Minibinder variants against chemotaxis protein CheX

Target, CheX from Bacillota: MDVKYINPFIAGFLNVCSMLGLAGLQRTGLVKRAKLQTVKDVNVIIGLAGDIKGNVVLSMPESTACNIASTMMGGMPVAQFDLMPKSALCELANMAAGNSVSRFEELGLLVNITPPTLVNGKKVISLVSQVETLAIQFNGTQGTLELNVALEI

Starting binder, 86 residues: MKERKKIEFEFKSGGKVLRVKVDEEIDPEKLNLRIWEVMAETMEELSRRYGVKKLEVIWIVDGEVYSALFTAEAAKALRRIVEERQ

Predicted starting complex, target first:
């Protein structure tokens, strides 16, 4: 996986997190996996088409998702991961993907994104793609999360 | 010989249940594909019939509860990606 196709997703995600007050996000790891699977509680899935094809998935424990949603909702406590918090996580993923698309355009690449799909369940194990995946791991004030990038280049 | 699966679905919009579905005799190797197919087909029907743009679905398989939040466009895109891998 060429880093020039990965860096725009990382930069776009971090830029949006900064704008939303998701402070203190630090990259803690980089893991290669044979395929894209969701193994956390909350997974927000975005499809990619155009010059770059594949999938991007934000994957996290439910506690992280609730803390992120609370921050996005002005600090309002989130006790249950209901419709409103779920919508907030989808908005985060959509903003991050959109920011990444703009960065790809600067590289001369036209990328289209799908609307996000959020899947929630105890240890959700879904085979999203059989493509080699790079998982960028983060830790921050809201908890841990992964940005999973599976590109078909 | 592999045990066939049963999935129970509940589709909601705005807190109101619009569809309940039970799928039986599912090949366990095609479980993910079948779940996404049902989501996409149901979204297309409910969008056409009721004009809904976003759905929440809850499903139960092997005693575990799952949920998803998605749109008609997202369901179509994910279905195509899954079908291309099959």

The site on CheX consists mostly of strands, with a loop at Pro115 and Pro116 and a helix bearing Leu83 and Lys86. The binder's fourth strand pairs with the backbone of CheX Leu118 and Asn120, and its second helix lies across CheX Pro115 and Thr117. All structures here are predicted, and every statement about binding is computed from them, not measured. Each design is made from the template, the best variant up to that point.

The first design changes Ala77 to Trp in the binder's second helix, where alanine only grazes CheX Thr114. Carrying this edit, the binder is predicted to attach far more firmly, and it becomes the template. Tryptophan rests against CheX Gly47, Asn55 and Thr114 and hydrogen bonds to Asn55, while binder Ile81 meets CheX Val128. The gain probably comes from reaching a surface and a polar partner that alanine cannot.

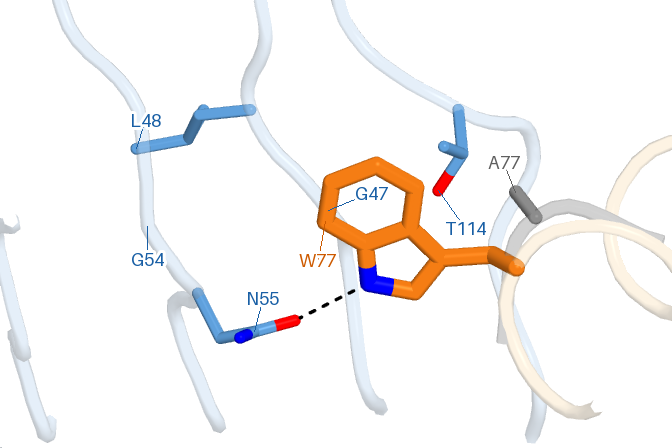
Ala77 to Trp near CheX Gly47, Asn55 and Thr114, with the old side chain gray, the new one orange and target residues blue. The close-ups each come from a single predicted structure, whose polar contacts are dashed; the description keeps to bonds found in a majority of the models.

The next edit is Phe70 to Trp, on the fourth strand, where the phenyl ring lies against CheX Thr117. In the modelled complex, this variant binds far less favorably than the template. No reliable binding arrangement emerges, possibly because the larger ring does not fit the space.

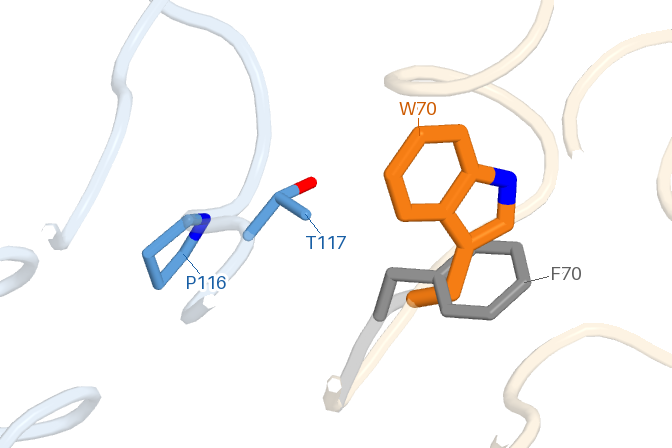
Phe70 to Trp beside CheX Pro116 and Thr117.

Leu69 to Ala alters a fourth-strand residue that touches CheX Leu83 and Lys86 and pairs with the backbone of CheX Leu118. The edit renders the binder much less potent in predicted binding, and its placement on the target becomes uncertain. A methyl group is probably too short to link the paired strand to the CheX helix.

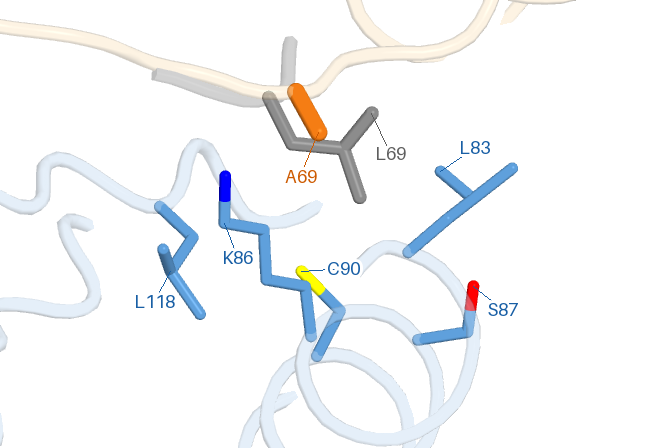
Leu69 to Ala among CheX Leu83, Lys86 and Leu118.

In the second helix, Glu73 to Leu replaces a side chain that leans on CheX Pro115. With leucine, the binder is expected to attach less firmly. The proline contact survives and binder Arg85 gains a salt bridge to CheX Glu152, but binder Trp77 loses its hydrogen bond to CheX Asn55. That loss may outweigh any benefit of a more hydrophobic side chain.

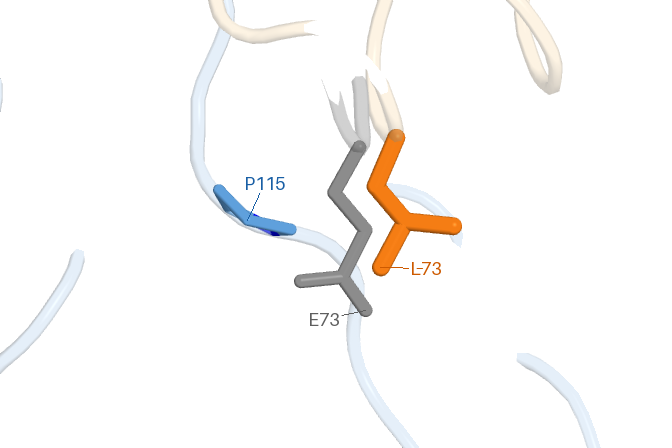
Glu73 to Leu next to CheX Pro115.

Glu56 to Met changes a third-strand residue that forms a salt bridge with CheX Lys86. The modelled variant binds far less favorably than the template and has no dependable docked position. Losing the charge pair may contribute, though the glutamate could matter for other reasons.

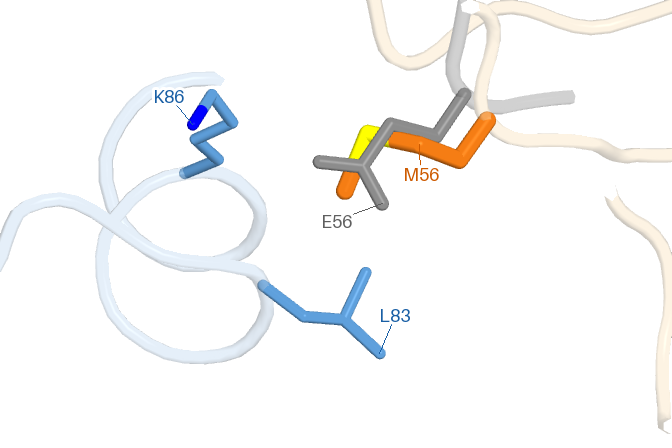
Glu56 to Met with CheX Leu83 and Lys86.

Phe70 to Ile exchanges the ring on CheX Thr117 for a branched aliphatic side chain. This makes the binder less potent in predicted binding. Isoleucine still touches the threonine, but it may cover the surface less well than a flat ring does.

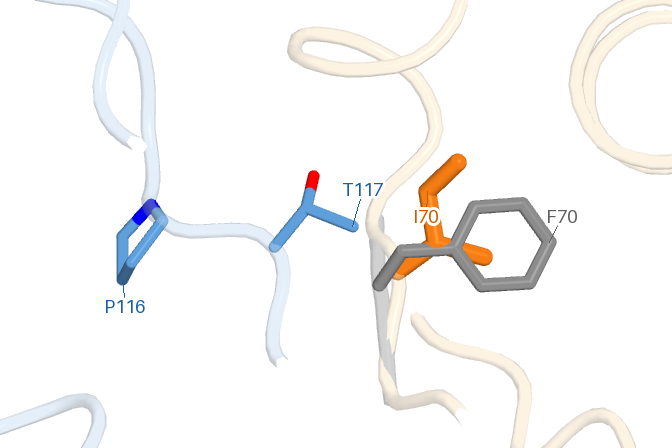
Phe70 to Ile beside CheX Pro116 and Thr117.

Leu69 to Met puts an unbranched side chain where leucine meets CheX Leu83 and Lys86. Carrying it, the binder is predicted to attach far less firmly. Methionine keeps the backbone pairing and the contact with CheX Lys86, but touches CheX Ser87 in place of Leu83. Together with the alanine variant, this suggests that leucine's particular fit against CheX Leu83 matters.

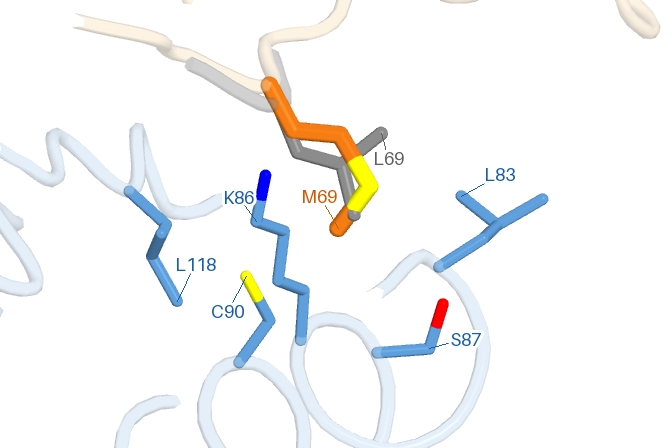
Leu69 to Met among CheX Leu83, Lys86 and Ser87.

Arg80 to Phe edits a second-helix residue with no lasting target contact in this template. In the computed complex, the variant binds far less favorably. Phenylalanine finds no partner either, binder Leu69 gains contact with CheX Ser87, and the hydrogen bond from binder Trp77 to CheX Asn55 disappears. These indirect changes do not fully explain so large a drop.

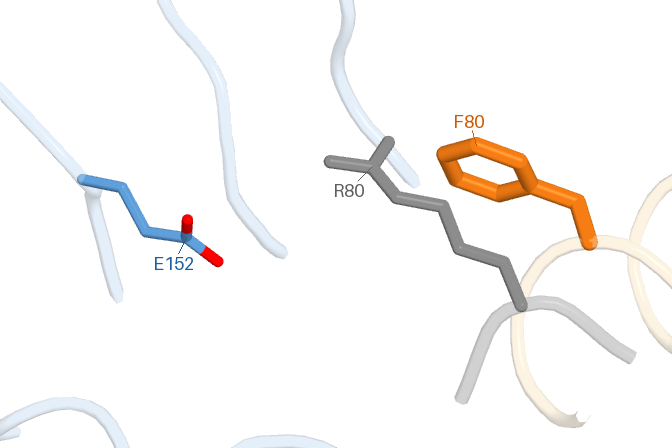
Arg80 to Phe with CheX Glu152.

Ala74 to Ser adds a hydroxyl where the second helix lightly brushes CheX Pro115, Pro116 and Thr117. The edit renders the binder more potent in predicted binding, and this design becomes the template. Serine sits against CheX Pro115 and hydrogen bonds to Thr117 and the Pro116 backbone, so it probably helps by satisfying polar groups in a tight space. Elsewhere, binder Leu78, Val82 and Arg85 gain contacts with CheX Ile45, Leu127 and Ser129 respectively, while binder Trp36 leaves CheX Ile45.

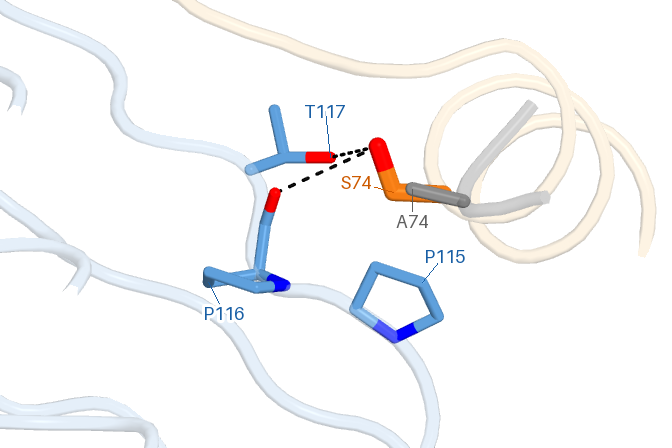
Ala74 to Ser beside CheX Pro115, Pro116 and Thr117.

Ser67 to His changes a fourth-strand residue whose backbone pairs with that of CheX Asn120. With histidine, the binder is expected to attach far less firmly. The prediction settles on no convincing complex, perhaps because a larger side chain disturbs the strand pairing.

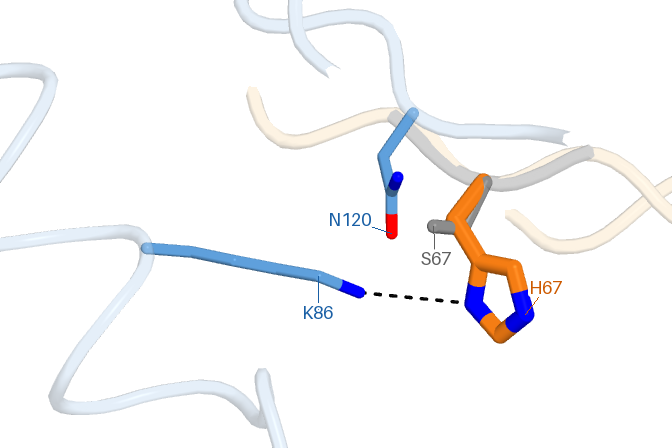
Ser67 to His near CheX Lys86 and Asn120.

The next design combines Thr71 to Tyr on the fourth strand with Gln86 to Met at the binder's end. The old residues only skim CheX Pro115 and Ser129 respectively. The modelled variant binds far less favorably than the template. Tyrosine lies against CheX Pro115 and Pro116, while methionine has no stable partner. Among other shifts, binder Glu56 trades its salt bridge for contact with CheX Leu83, and binder Glu64 and Tyr66 lose contact with CheX Lys123 and Ile125. The tyrosine may displace the strand, but the two edits cannot be judged separately.

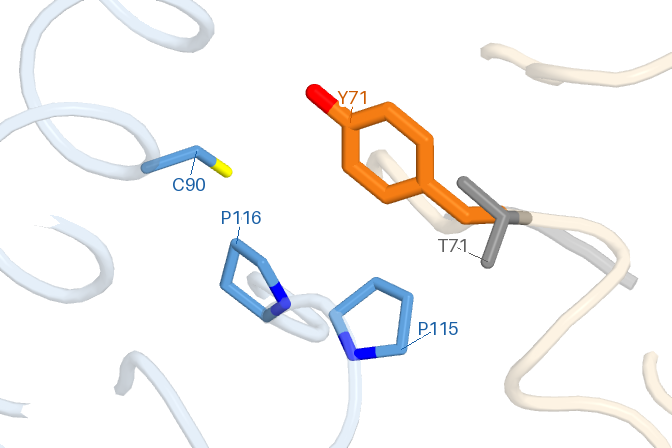
Thr71 to Tyr near CheX Cys90, Pro115 and Pro116.

Trp77 to Asn and Arg85 to Asn come together in the second helix. The tryptophan touches CheX Gly47 and Thr114 and bonds to Asn55; the arginine touches CheX Val128, bonds through its backbone to Ser129 and forms a salt bridge with Glu152. The pair makes the binder more potent in predicted binding, and both edits enter the template. Binder Asn77 keeps the bond to CheX Asn55 and the Thr114 contact, suggesting that a large ring is unnecessary. Binder Asn85 meets CheX Leu127 and bonds to the Val128 backbone. Binder Asn32 and Trp36 also reach CheX Ser126, while binder Glu56 gives up its salt bridge and touches CheX Leu83. Neither edit can be credited alone.

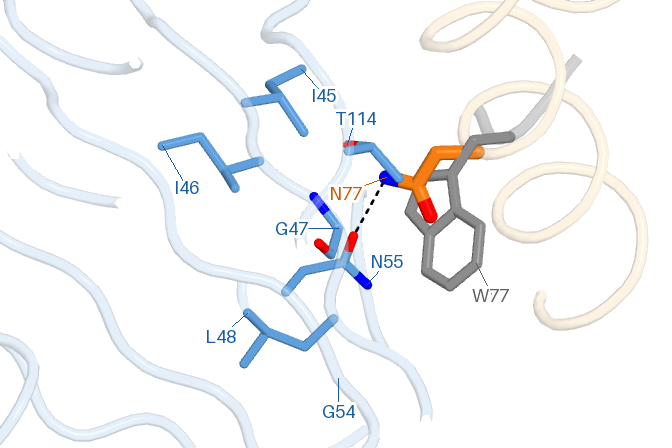
Trp77 to Asn near CheX Gly47, Asn55 and Thr114.

Leu78 to Ser replaces a second-helix side chain resting on CheX Thr117. Carrying serine, the binder is predicted to attach far less firmly. The position no longer holds a target contact, and binder Trp59 also parts from CheX Val119. Leucine's nonpolar bulk likely supports the packing around it.

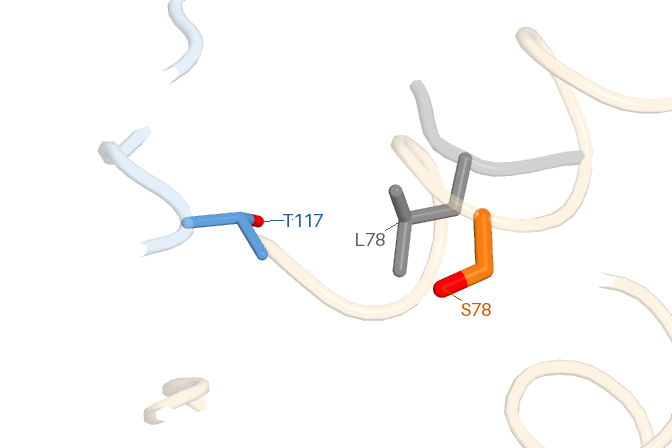
Leu78 to Ser beside CheX Thr117.

Glu56 to Pro and Phe70 to Leu alter strand residues that touch CheX Leu83 and Thr117 respectively. In the modelled complex, this variant binds far less favorably than the template. Neither new residue keeps hold of the target. Binder Ser74 and Asn77 lose their bonds to CheX Thr117 and Asn55, although binder Asn77 and Arg80 gain bonds to CheX Thr114 and Asn55. Proline may distort the strand and leucine may fill the ring's space poorly, but their shares are unknown.

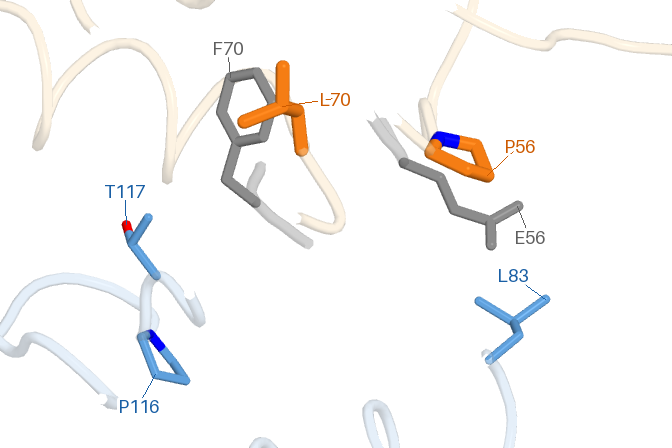
Glu56 to Pro and Phe70 to Leu with CheX Leu83, Pro116 and Thr117.

Ser67 to Gln lengthens a residue that, in this template, hydrogen bonds to CheX Lys86 and pairs with the Asn120 backbone. The edit leaves the binder much less potent in predicted binding. Glutamine still bonds to the lysine, but the backbone pairing is lost, as is a bond from binder Arg80 to the CheX Leu48 backbone. As with histidine, extra size seems to interfere with the close approach of the strands.

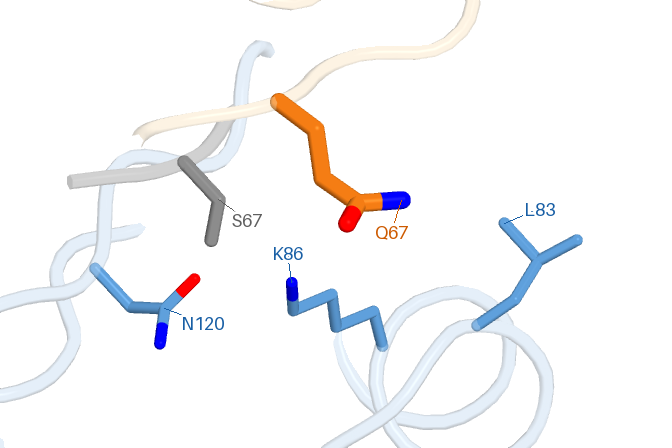
Ser67 to Gln near CheX Leu83, Lys86 and Asn120.

Glu56 to Met recurs on the current template, where the glutamate touches CheX Leu83 and has no salt bridge. With this edit, the binder is expected to attach far less firmly. Methionine makes no persistent target contact. A lost salt bridge therefore cannot account for both methionine results, and the contacts leave the preference for glutamate largely unexplained.

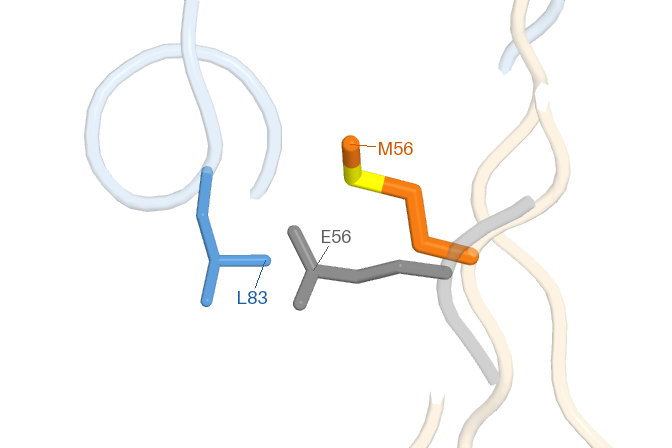
Glu56 to Met beside CheX Leu83.

Thr42 to Val, at a first-helix position with no regular target contact, is paired with Trp59 to Tyr, where the third strand meets CheX Val119. The variant is predicted to bind more favorably than the template and replaces it. Valine also stays off the target, and tyrosine only grazes CheX Val119 and Val124. Binder Asn32 gains contact with CheX Ile125, binder Ser67 adds a bond to CheX Asn120, and binder Asn85 bonds to CheX Gln130 while leaving Leu127. The benefit may come from a subtle reseating of the binder, caused by either edit or both.

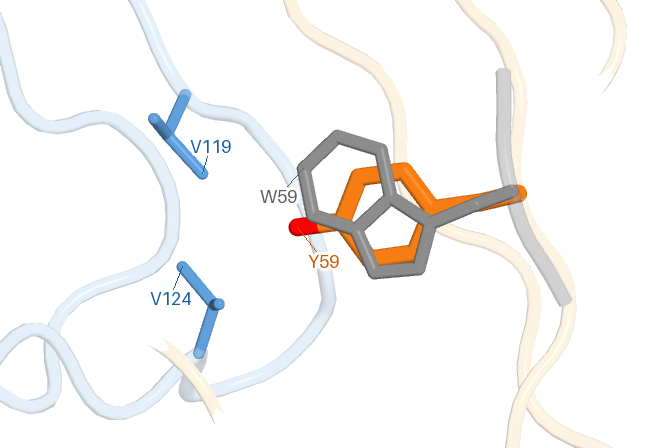
Trp59 to Tyr near CheX Val119 and Val124.

This last design is the best overall, with far stronger predicted binding than the start. Its net edits are Thr42 to Val, Trp59 to Tyr, Ala74 to Ser, Ala77 to Asn and Arg85 to Asn.

Final binder: MKERKKIEFEFKSGGKVLRVKVDEEIDPEKLNLRIWEVMAEVMEELSRRYGVKKLEVIYIVDGEVYSALFTAESAKNLRRIVEENQ

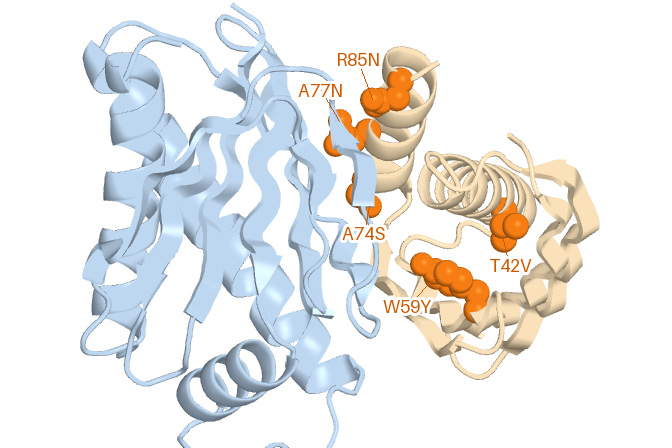
The final complex, with CheX pale blue, the binder pale orange and side chains that differ from the start as orange spheres.

Against CheX, the predictions favor a binder strand that pairs with the target backbone at Leu118 and Asn120. That strand does best with a small serine at binder position 67, leucine at 69 against the CheX helix, and phenylalanine at 70 over CheX Thr117. Binder Trp36, Tyr66, Ala68, Leu78 and Ile81 supply the surrounding nonpolar contact. Along the second helix, the favored designs have compact hydrogen-bonding side chains: serine at 74 for CheX Pro116 and Thr117, asparagine at 77 for CheX Asn55, and asparagine at 85 for CheX Val128 and Gln130. The two asparagines are supported only as a pair, as are binder Val42 and Tyr59.

The predictions disfavor enlarging binder Ser67, reshaping Leu69 or Phe70, and shrinking Leu78 to a polar residue. They also favor keeping binder Glu56, Glu73 and Arg80 over the hydrophobic replacements tried, with that arginine bonding to the backbone of CheX Leu48 and Gly54 in the final complex.